# Mutating a minibinder against Cys-tRNA(Pro)/Cys-tRNA(Cys) deacylase

The target was a bacterial Cys-tRNA(Pro)/Cys-tRNA(Cys) deacylase, an editing enzyme that removes cysteine from mischarged tRNA.

Target sequence: MTPAVKMLEKAGIGFALATYEHDARHPAYGEEAVDALGLATHEVFKTLLARLDTGQLVMALVPVSDQLDLKALARAAGARKAHLADAEEAERATGYVIGGISPLGQKKRLPAFIDASAESLEQLYVSGGRRGLEICLAPADLIGLLNGLFTSLAR

Starting binder, 91 residues: DDEEDLENAIKVLEKVQKRAGDKLNLRGFLDLIKKEAGLDPEDFAEVIEHVLSQQMTDFEGMLKMLVETANKMSGKNIDYEKVINKVKKEQ

A model of the two together, with the target as the first chain:
């Protein structure tokens, strides 16, 4: 069990697991989950880390099919600029490996911003903390666990 | 300021390249793609950021996606193999 799954179990949050056999040759890991599990792309969210010009590291969740608007993220976080963290930085901060970064159960609590499109969904999918494992849960439960903010981040 | 955003995106991609052990002249590759696509710094930064956001571990796959993304944004038909071969020949 991953730290993400353990966090959900301890919190008593309703969730489902979806697993698939991953292919090392697949170019985009988030799209691999969509294809393998037959999911709607707007319900599957990728977890990205960004460094603000203030030096703070934050977490952003956007649909796998969308691009993260770094300027919107910076504004939501009260900063001037943001840039994506590299893989080593993201792994060190979260305790996960790139391609399987979950927003849940990370080593450190990061400020969390979730694209506004999530708010109207009954359920969404995020990485369960390893490639080939997705967690399905309600957006309201996710935002509550992360103490996060719904905001427009996708373009 | 757009040049700064592009430089930051390139630096992040360079760190990913180093971790992958890739030896390509990355800046030379990026310069050629940006020039052939005719993209300004803001648009080209978005191309790089899109590729980075896919959280890939296959660096060659990332470069192929970078060319694909640049083509979609610019409407060009840049050939990854021709560009990569030109860069490697000049290394």
């Amino acid at each position: 069990m991953t730290p993400a799954v353990k966090m959900l179990e301890k919190a008593g949050i309703g969730f489902a697991l979806a697993t698939y056999e991953h292919d090392a040759r697949h170019p985009a890991y988030g799209e691999e989950a969509v294809d393998a599990l037959g999911l709607a792309t707007h319900e599957v969210f990728k977890t990205l880390l960004a460094r603000l010009d203030t030096g703070q590291l934050v977490m952003a969740l956007v649909p796998v099919s969308d691009q993260l608007d770094l300027k919107a993220l910076a504004r939501a976080a009260g900063a001037r600029k943001a840039h994506l963290a590299d893989a080593e930085e993201a792994e060190r901060a979260t305790g996960y490996v790139i391609g399987g970064i979950s927003p849940l159960g990370q080593k450190k609590r990061l400020p969390a911003f979730i694209d506004a499109s999530a708010e109207s969904l009954e359920q969404l999918y995020v990485s369960g903390g390893r490639r080939g494992l997705e967690i399905c849960l309600a957006p309201a439960d996710l935002i509550g666990l992360l103490n996060g903010l719904f905001t427009s981040l996708a373009r | 300021d757009d040049e700064e955003d592009l430089e930051n995106a390139i630096k992040v991609l360079e760190k990913v390249q180093k971790r992958a052990g890739d030896k390509l002249n990355l800046r030379g590759f990026l310069d050629l793609i940006k020039k052939e696509a005719g993209l300004d710094p803001e648009d080209f930064a978005e191309v790089i950021e899109h590729v980075l956001s896919q959280q890939m571990t296959d660096f060659e796959g990332m470069l192929k996606m970078l060319v694909e993304t640049a083509n979609k944004m610019s409407g060009k038909n840049i050939d990854y193999e021709k560009v990569i071969n030109k860069v490697k020949k000049e290394q």

The site combined hydrophobic target side chains, including Leu48 and Leu70, with charged ones such as Lys71, Lys81, Asp86, Glu91 and Arg155. The binder's first helix lay along the target stretch from Lys81 to Glu91. Its third helix faced target Leu48, Gln67 and Leu70, and the loop after it reached target Pro27 and Tyr29.

All structures and binding changes here were computed by a predictive model, and none was measured. Each round made one mutation in the working design, meaning the best design up to that point.

## Round 1: p.Asp1Glu

Here is what p.Asp1Glu did to the binder: it sharply lowered predicted affinity. Asp1, at the binder's N-terminus, had hydrogen-bonded through its backbone to target Lys81. With glutamate, the model could not place the binder reliably. A slightly longer side chain of the same charge should still allow a backbone bond, so the contacts did not explain the loss. Asp1 stayed.

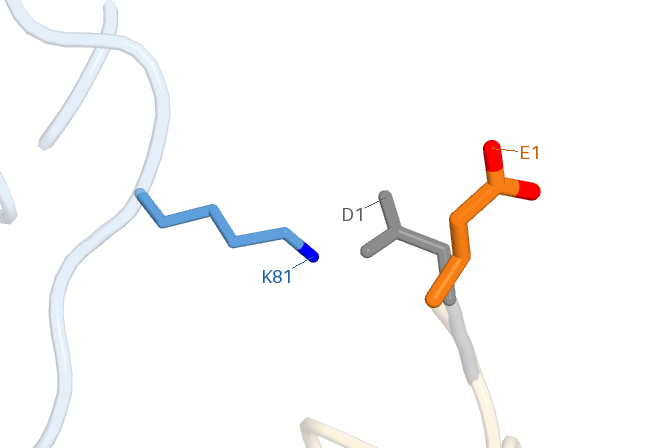
The p.Asp1Glu site beside target Lys81, with the old side chain in gray, the new one in orange and target residues in blue. Dashes in these pictures mark polar contacts in a single prediction; some don't hold up in repeat predictions, and the text doesn't count them.

## Round 2: p.Arg19Met

With p.Arg19Met, the binder was predicted to bind much less strongly. Arg19, in the binder's first helix, had rested on target Ala87 and formed a salt bridge with target Glu91. The mutant gave no trustworthy complex. Methionine is long and flexible but uncharged, which suggested that the pairing with Glu91 mattered. Arg19 was retained.

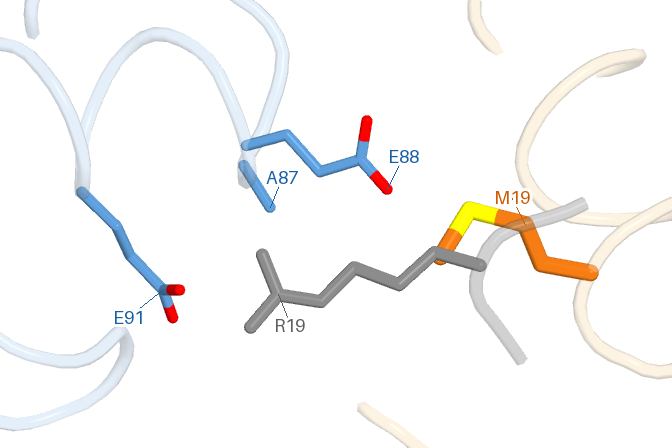
The p.Arg19Met mutation with target Ala87, Glu88 and Glu91.

## Round 3: p.Asp5Leu

For p.Asp5Leu, the computed consequence for complex formation was a large loss. Binder Asp5, early in the first helix, had formed a salt bridge with target Lys81. Leucine cannot make that bridge, and the binder's position became uncertain. Losing the charge pair was the likely cause, and the mutation was dropped.

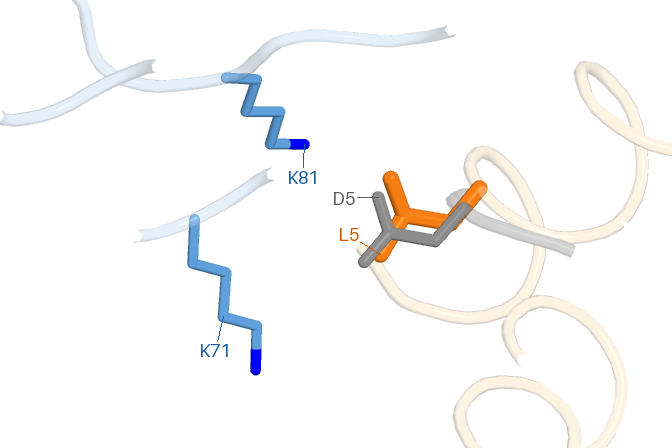
The p.Asp5Leu mutation with target Lys71 and Lys81.

## Round 4: p.Glu42Ser

Predicted affinity after p.Glu42Ser was reduced. Glu42, in the binder's third helix, had paired with target Lys71, whereas serine made no lasting contact with the target. It was probably too short to reach the lysine, and it had no charge to attract it. The starting sequence remained the working design.

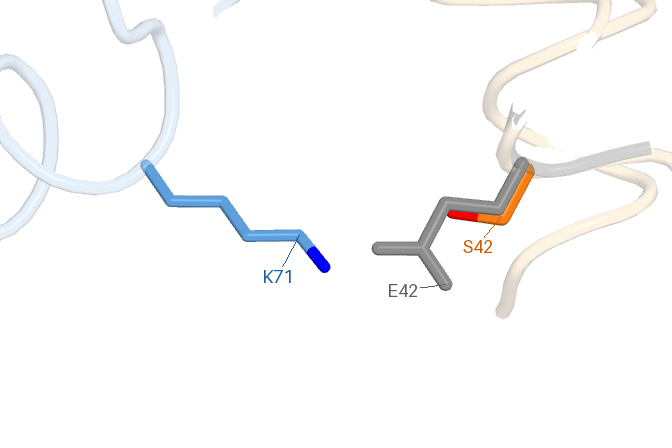
The p.Glu42Ser mutation with target Lys71.

## Round 5: p.Ser53Gln

Variant p.Ser53Gln, modelled against the target, showed a gain in affinity. Ser53, in the binder's third helix, had hydrogen-bonded to target Lys46 and touched target Leu48. Glutamine gave up the Lys46 bond but nestled against target Leu48, Gln67, Leu68 and Leu84, and hydrogen-bonded to the Leu68 backbone. The longer side chain appeared to fill space that serine had left open, with its amide satisfying a backbone group among the leucines.

Binder Leu52 also came to rest on target Leu84. Meanwhile, binder Glu46 lost its salt bridge to target Arg155, and binder Thr57 stopped packing against target Tyr29. This variant became the working design.

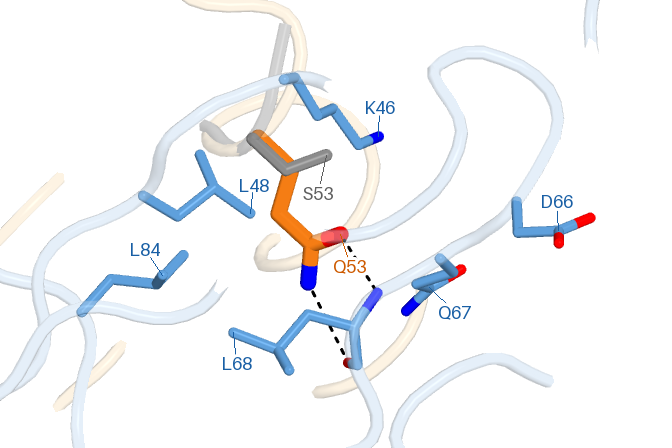
The p.Ser53Gln mutation with target Lys46, Leu48, Asp66, Gln67, Leu68 and Leu84.

## Round 6: p.Asn8His

In the p.Asn8His variant, the predicted interaction was essentially preserved. Asn8, in the binder's first helix, had only grazed target His83, while the histidine ring lay against it. Binder Asp5 gained a hydrogen bond to His83 and binder Glu46 regained its bridge to target Arg155, but binder Glu4 lost its packing against target Lys81. These shifts may have offset one another. Asn8 was kept.

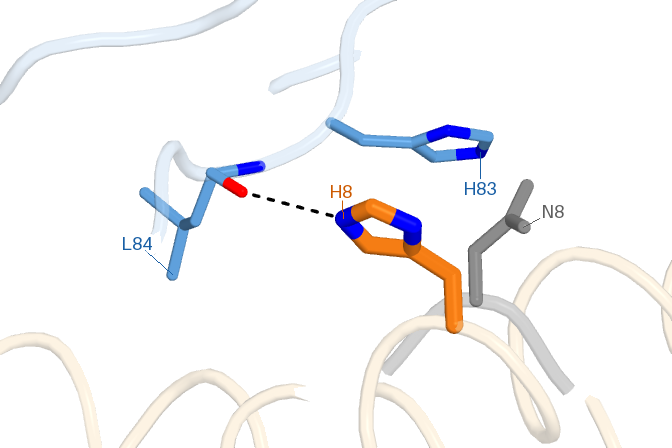
The p.Asn8His mutation with target His83 and Leu84.

## Round 7: p.Glu49Phe

The p.Glu49Phe mutation greatly lowered predicted affinity. Glu49, in the binder's third helix, had leaned on target Leu70, and phenylalanine did too. An aromatic ring might seem a natural partner for leucine, but packing was lost elsewhere: binder Leu52 on target Leu84, binder Glu4 on target Lys81, and binder Glu46 on target Arg155. Glu46 did gain a salt bridge to Arg155 and a hydrogen bond to target Gln67. The ring may have been too bulky for the helix to seat as before, and it was not adopted.

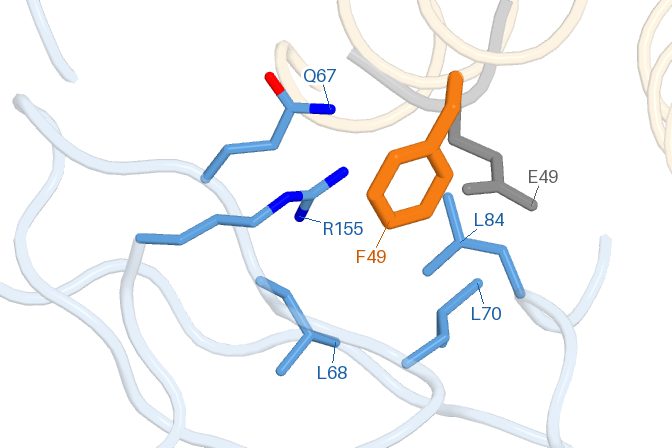
The p.Glu49Phe mutation with target Gln67, Leu68, Leu70, Leu84 and Arg155.

## Round 8: p.Lys15His

Carrying p.Lys15His, the binder was expected to bind less strongly. Lys15, in the binder's first helix, had both packed against target Asp86 and formed a salt bridge with it. Histidine, shorter and mostly neutral, kept only the packing, although the backbone of binder Asp1 regained its bond to target Lys81. The likely cost was leaving Asp86 without a polar partner at this position. Lys15 stayed.

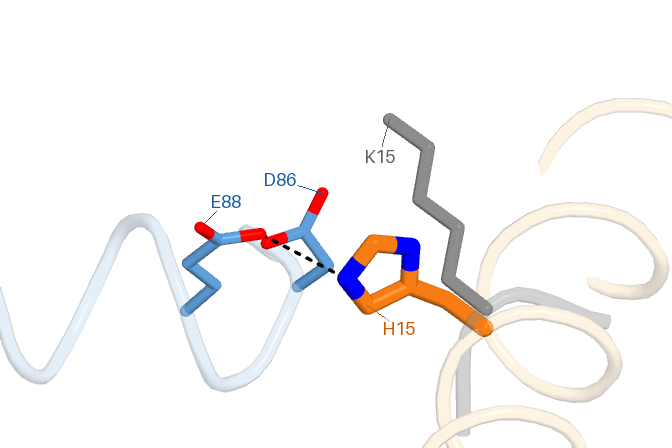
The p.Lys15His mutation with target Asp86 and Glu88.

## Round 9: p.Glu46Leu

The modelled effect of p.Glu46Leu on complex formation was a gain. Binder Glu46, in the third helix, had hydrogen-bonded through its backbone to target Gln67 and lain against target Arg155, with no salt bridge in the working design. Leucine made the same contacts, so these alone did not explain the result. Possibly a hydrophobic side chain suited the aliphatic stem of the arginine better than an unpaired acid did. Leu46 joined Gln53 in the working design.

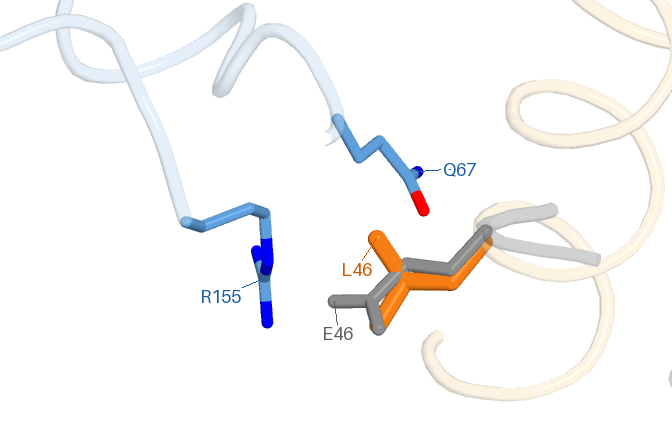
The p.Glu46Leu mutation with target Gln67 and Arg155.

## Round 10: p.Met56Val

After p.Met56Val, computed affinity was lower. Met56, in the loop following the binder's third helix, had rested on target Pro27. Valine still did, and binder Gln55 picked up packing against target Ile98, so no lost contact accounted for the drop. A short, branched side chain may have covered the proline less well than flexible methionine. Met56 was retained.

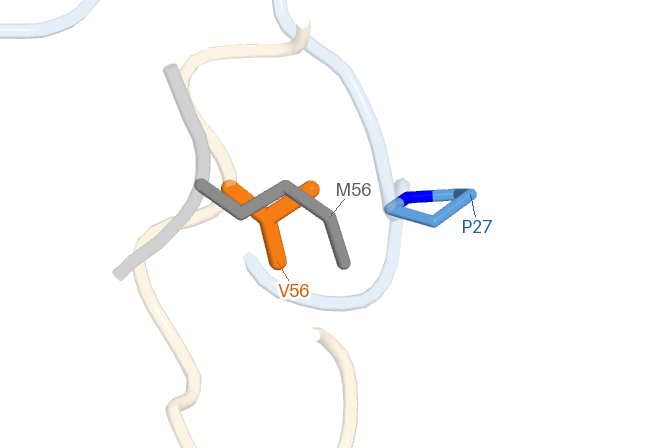
The p.Met56Val mutation with target Pro27.

## Round 11: p.Val16Asp

Variant p.Val16Asp showed a gain in predicted affinity. Val16, in the binder's first helix, had made no consistent contact with the target. Aspartate hydrogen-bonded to the backbone of target Ala87, and binder Arg19 gained a bond to that backbone as well.

There were apparent costs: the new acid sat close to the like charge of target Asp86, and binder Glu42 lost its bridge to target Lys71. The backbone bonds seemed to outweigh them, plausibly because Ala87 begins a target helix, where exposed backbone NH groups welcome a carboxylate. Asp16 was carried forward with Leu46 and Gln53.

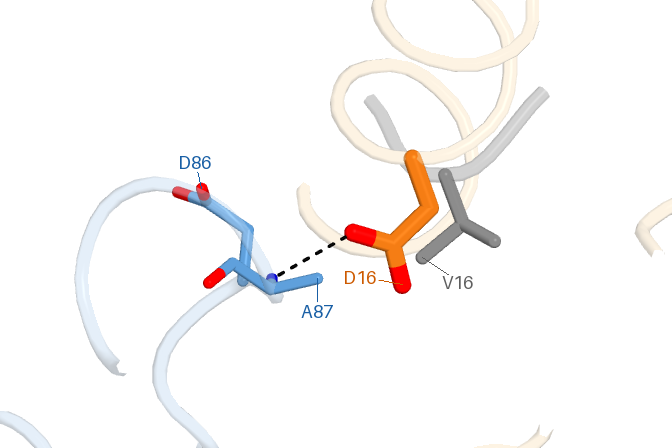
The p.Val16Asp mutation with target Asp86 and Ala87.

## Round 12: p.Lys15Ser

In the p.Lys15Ser variant, the modelled interaction held about steady. By this stage, binder Lys15 packed against target Asp86 without a salt bridge. Serine kept the packing and added a hydrogen bond to Asp86. Binder Glu42 recovered its bridge to target Lys71, while binder Arg19 lost its bond to the target Ala87 backbone and its packing against target Glu88.

Serine offered Asp86 a polar bond that histidine had not, and there was no longer a bridge to lose. Either could explain the different outcomes, since the backgrounds differed. The working design kept Lys15.

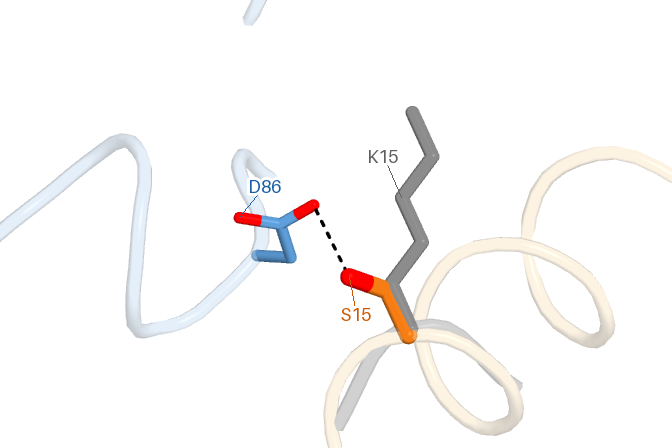
The p.Lys15Ser mutation with target Asp86.

## Round 13: p.Gln53Lys

Introducing p.Gln53Lys lowered predicted affinity steeply. Binder Gln53 had fitted among target Leu48, Gln67, Leu68 and Leu84 and bonded to the Leu68 backbone. Lysine still touched Leu48 and Gln67, but lost Leu68 and Leu84 and bonded to the backbone of target Asp66 instead. Length alone was evidently insufficient, and the charged tip probably suited the leucine-lined recess less well than a neutral amide. Gln53 stayed.

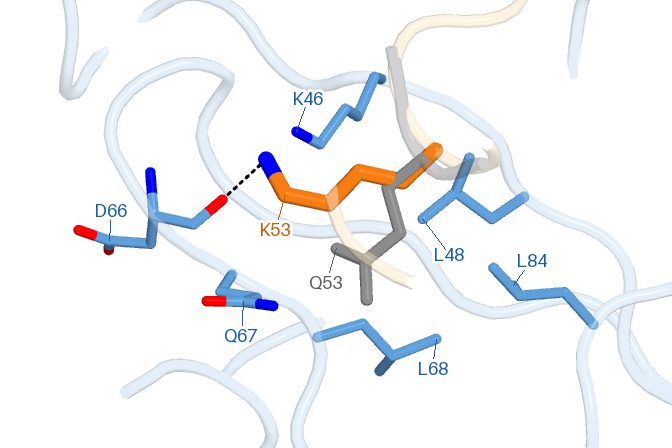
The p.Gln53Lys mutation with target Lys46, Leu48, Asp66, Gln67, Leu68 and Leu84.

## Round 14: p.Asp1Asn

With p.Asp1Asn, the binder was predicted to bind about as strongly as before. The binder's N-terminal aspartate now only brushed target Lys81, as did asparagine. The negative charge therefore seemed dispensable in this background, and the earlier loss with glutamate, made in the starting sequence, remained unexplained. The working design was unchanged.

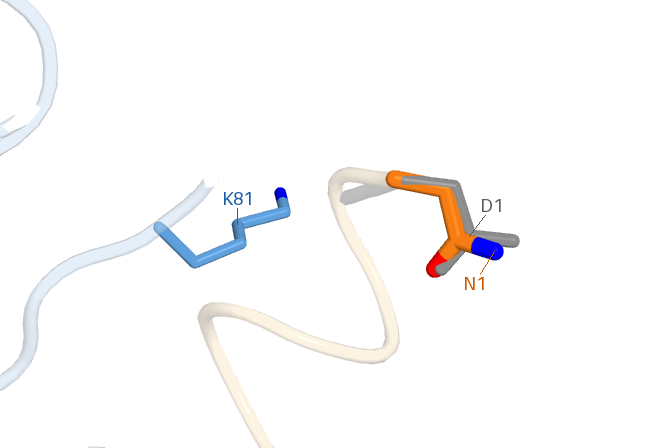
The p.Asp1Asn mutation with target Lys81.

## Round 15: p.Glu49His

For p.Glu49His, the predicted consequence for complex formation was a loss. Histidine lay against target Leu70, as binder Glu49 had, while binder Glu4 lost a salt bridge to target Arg80. As with phenylalanine, a ring had replaced the acid, so poor shape, loss of charge or both could have been responsible. Glu49 was kept.

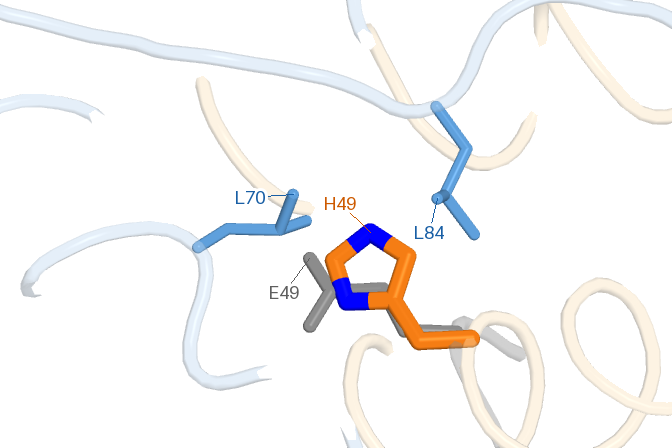
The p.Glu49His mutation with target Leu70 and Leu84.

## Round 16: p.Glu49Asp

Computed affinity after p.Glu49Asp was about the same. Where binder Glu49 had packed against target Leu70, the shorter aspartate only skimmed target Gln67, Leu70 and Leu84. Close contact with Leu70 thus seemed unnecessary. Both acids were tolerated and both rings were not, though the rounds did not separate charge from bulk. The mutation was not carried forward.

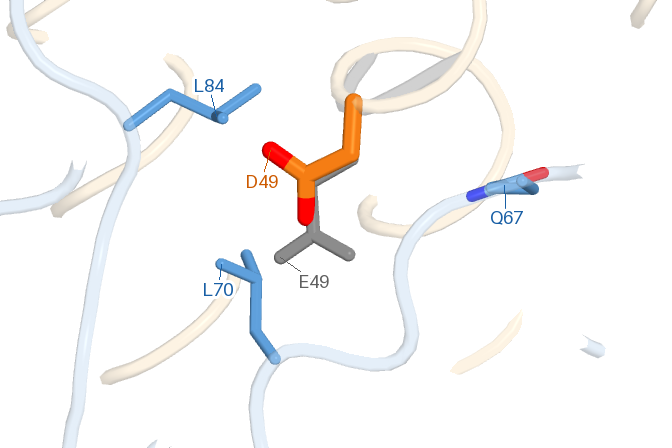
The p.Glu49Asp mutation with target Gln67, Leu70 and Leu84.

## The final design

The best design overall came from round 11 and carried p.Val16Asp, p.Glu46Leu and p.Ser53Gln. Its predicted binding was far better than that of the starting binder, and its interface was modelled with confidence.

Final sequence: DDEEDLENAIKVLEKDQKRAGDKLNLRGFLDLIKKEAGLDPEDFALVIEHVLQQQMTDFEGMLKMLVETANKMSGKNIDYEKVINKVKKEQ

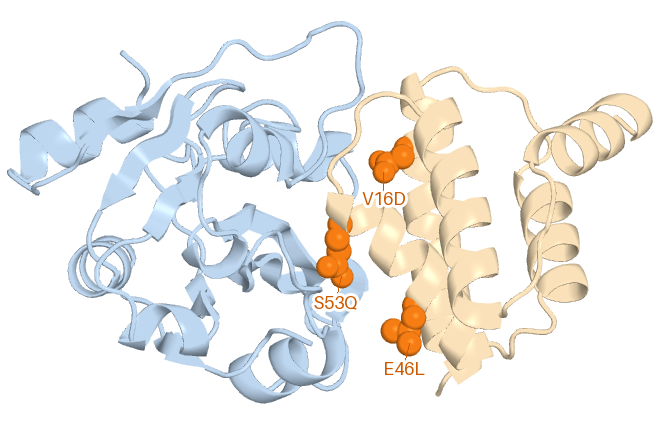
The whole final complex, with the target in pale blue, the binder in pale orange and the side chains that differ from the start as orange spheres.

## What the target wanted from a binder

On the binder's first helix, the predictions favored complementary charges: Asp5 opposite target Lys81 and Arg19 opposite target Glu91. They also favored aspartate at binder position 16, bonding to the target Ala87 backbone despite a nearby acid. At binder position 15, lysine or serine suited target Asp86.

On the third helix, the predictions favored the long, neutral amide of Gln53, fitted among the target's leucines and bonded to its Leu68 backbone, along with an acid at binder position 49. Leucine was preferred to glutamate at binder position 46, although it was not among the final model's main contacts. Glutamate beat serine at binder position 42 early on, though its bridge to target Lys71 did not persist. In the following binder loop, methionine at position 56 was favored over valine against target Pro27.

The binder changes to avoid, by these predictions, were hydrophobic replacements for the paired charges at positions 5 and 19, rings at 49, histidine at 15, lysine at 53 and, for unclear reasons, glutamate at 1.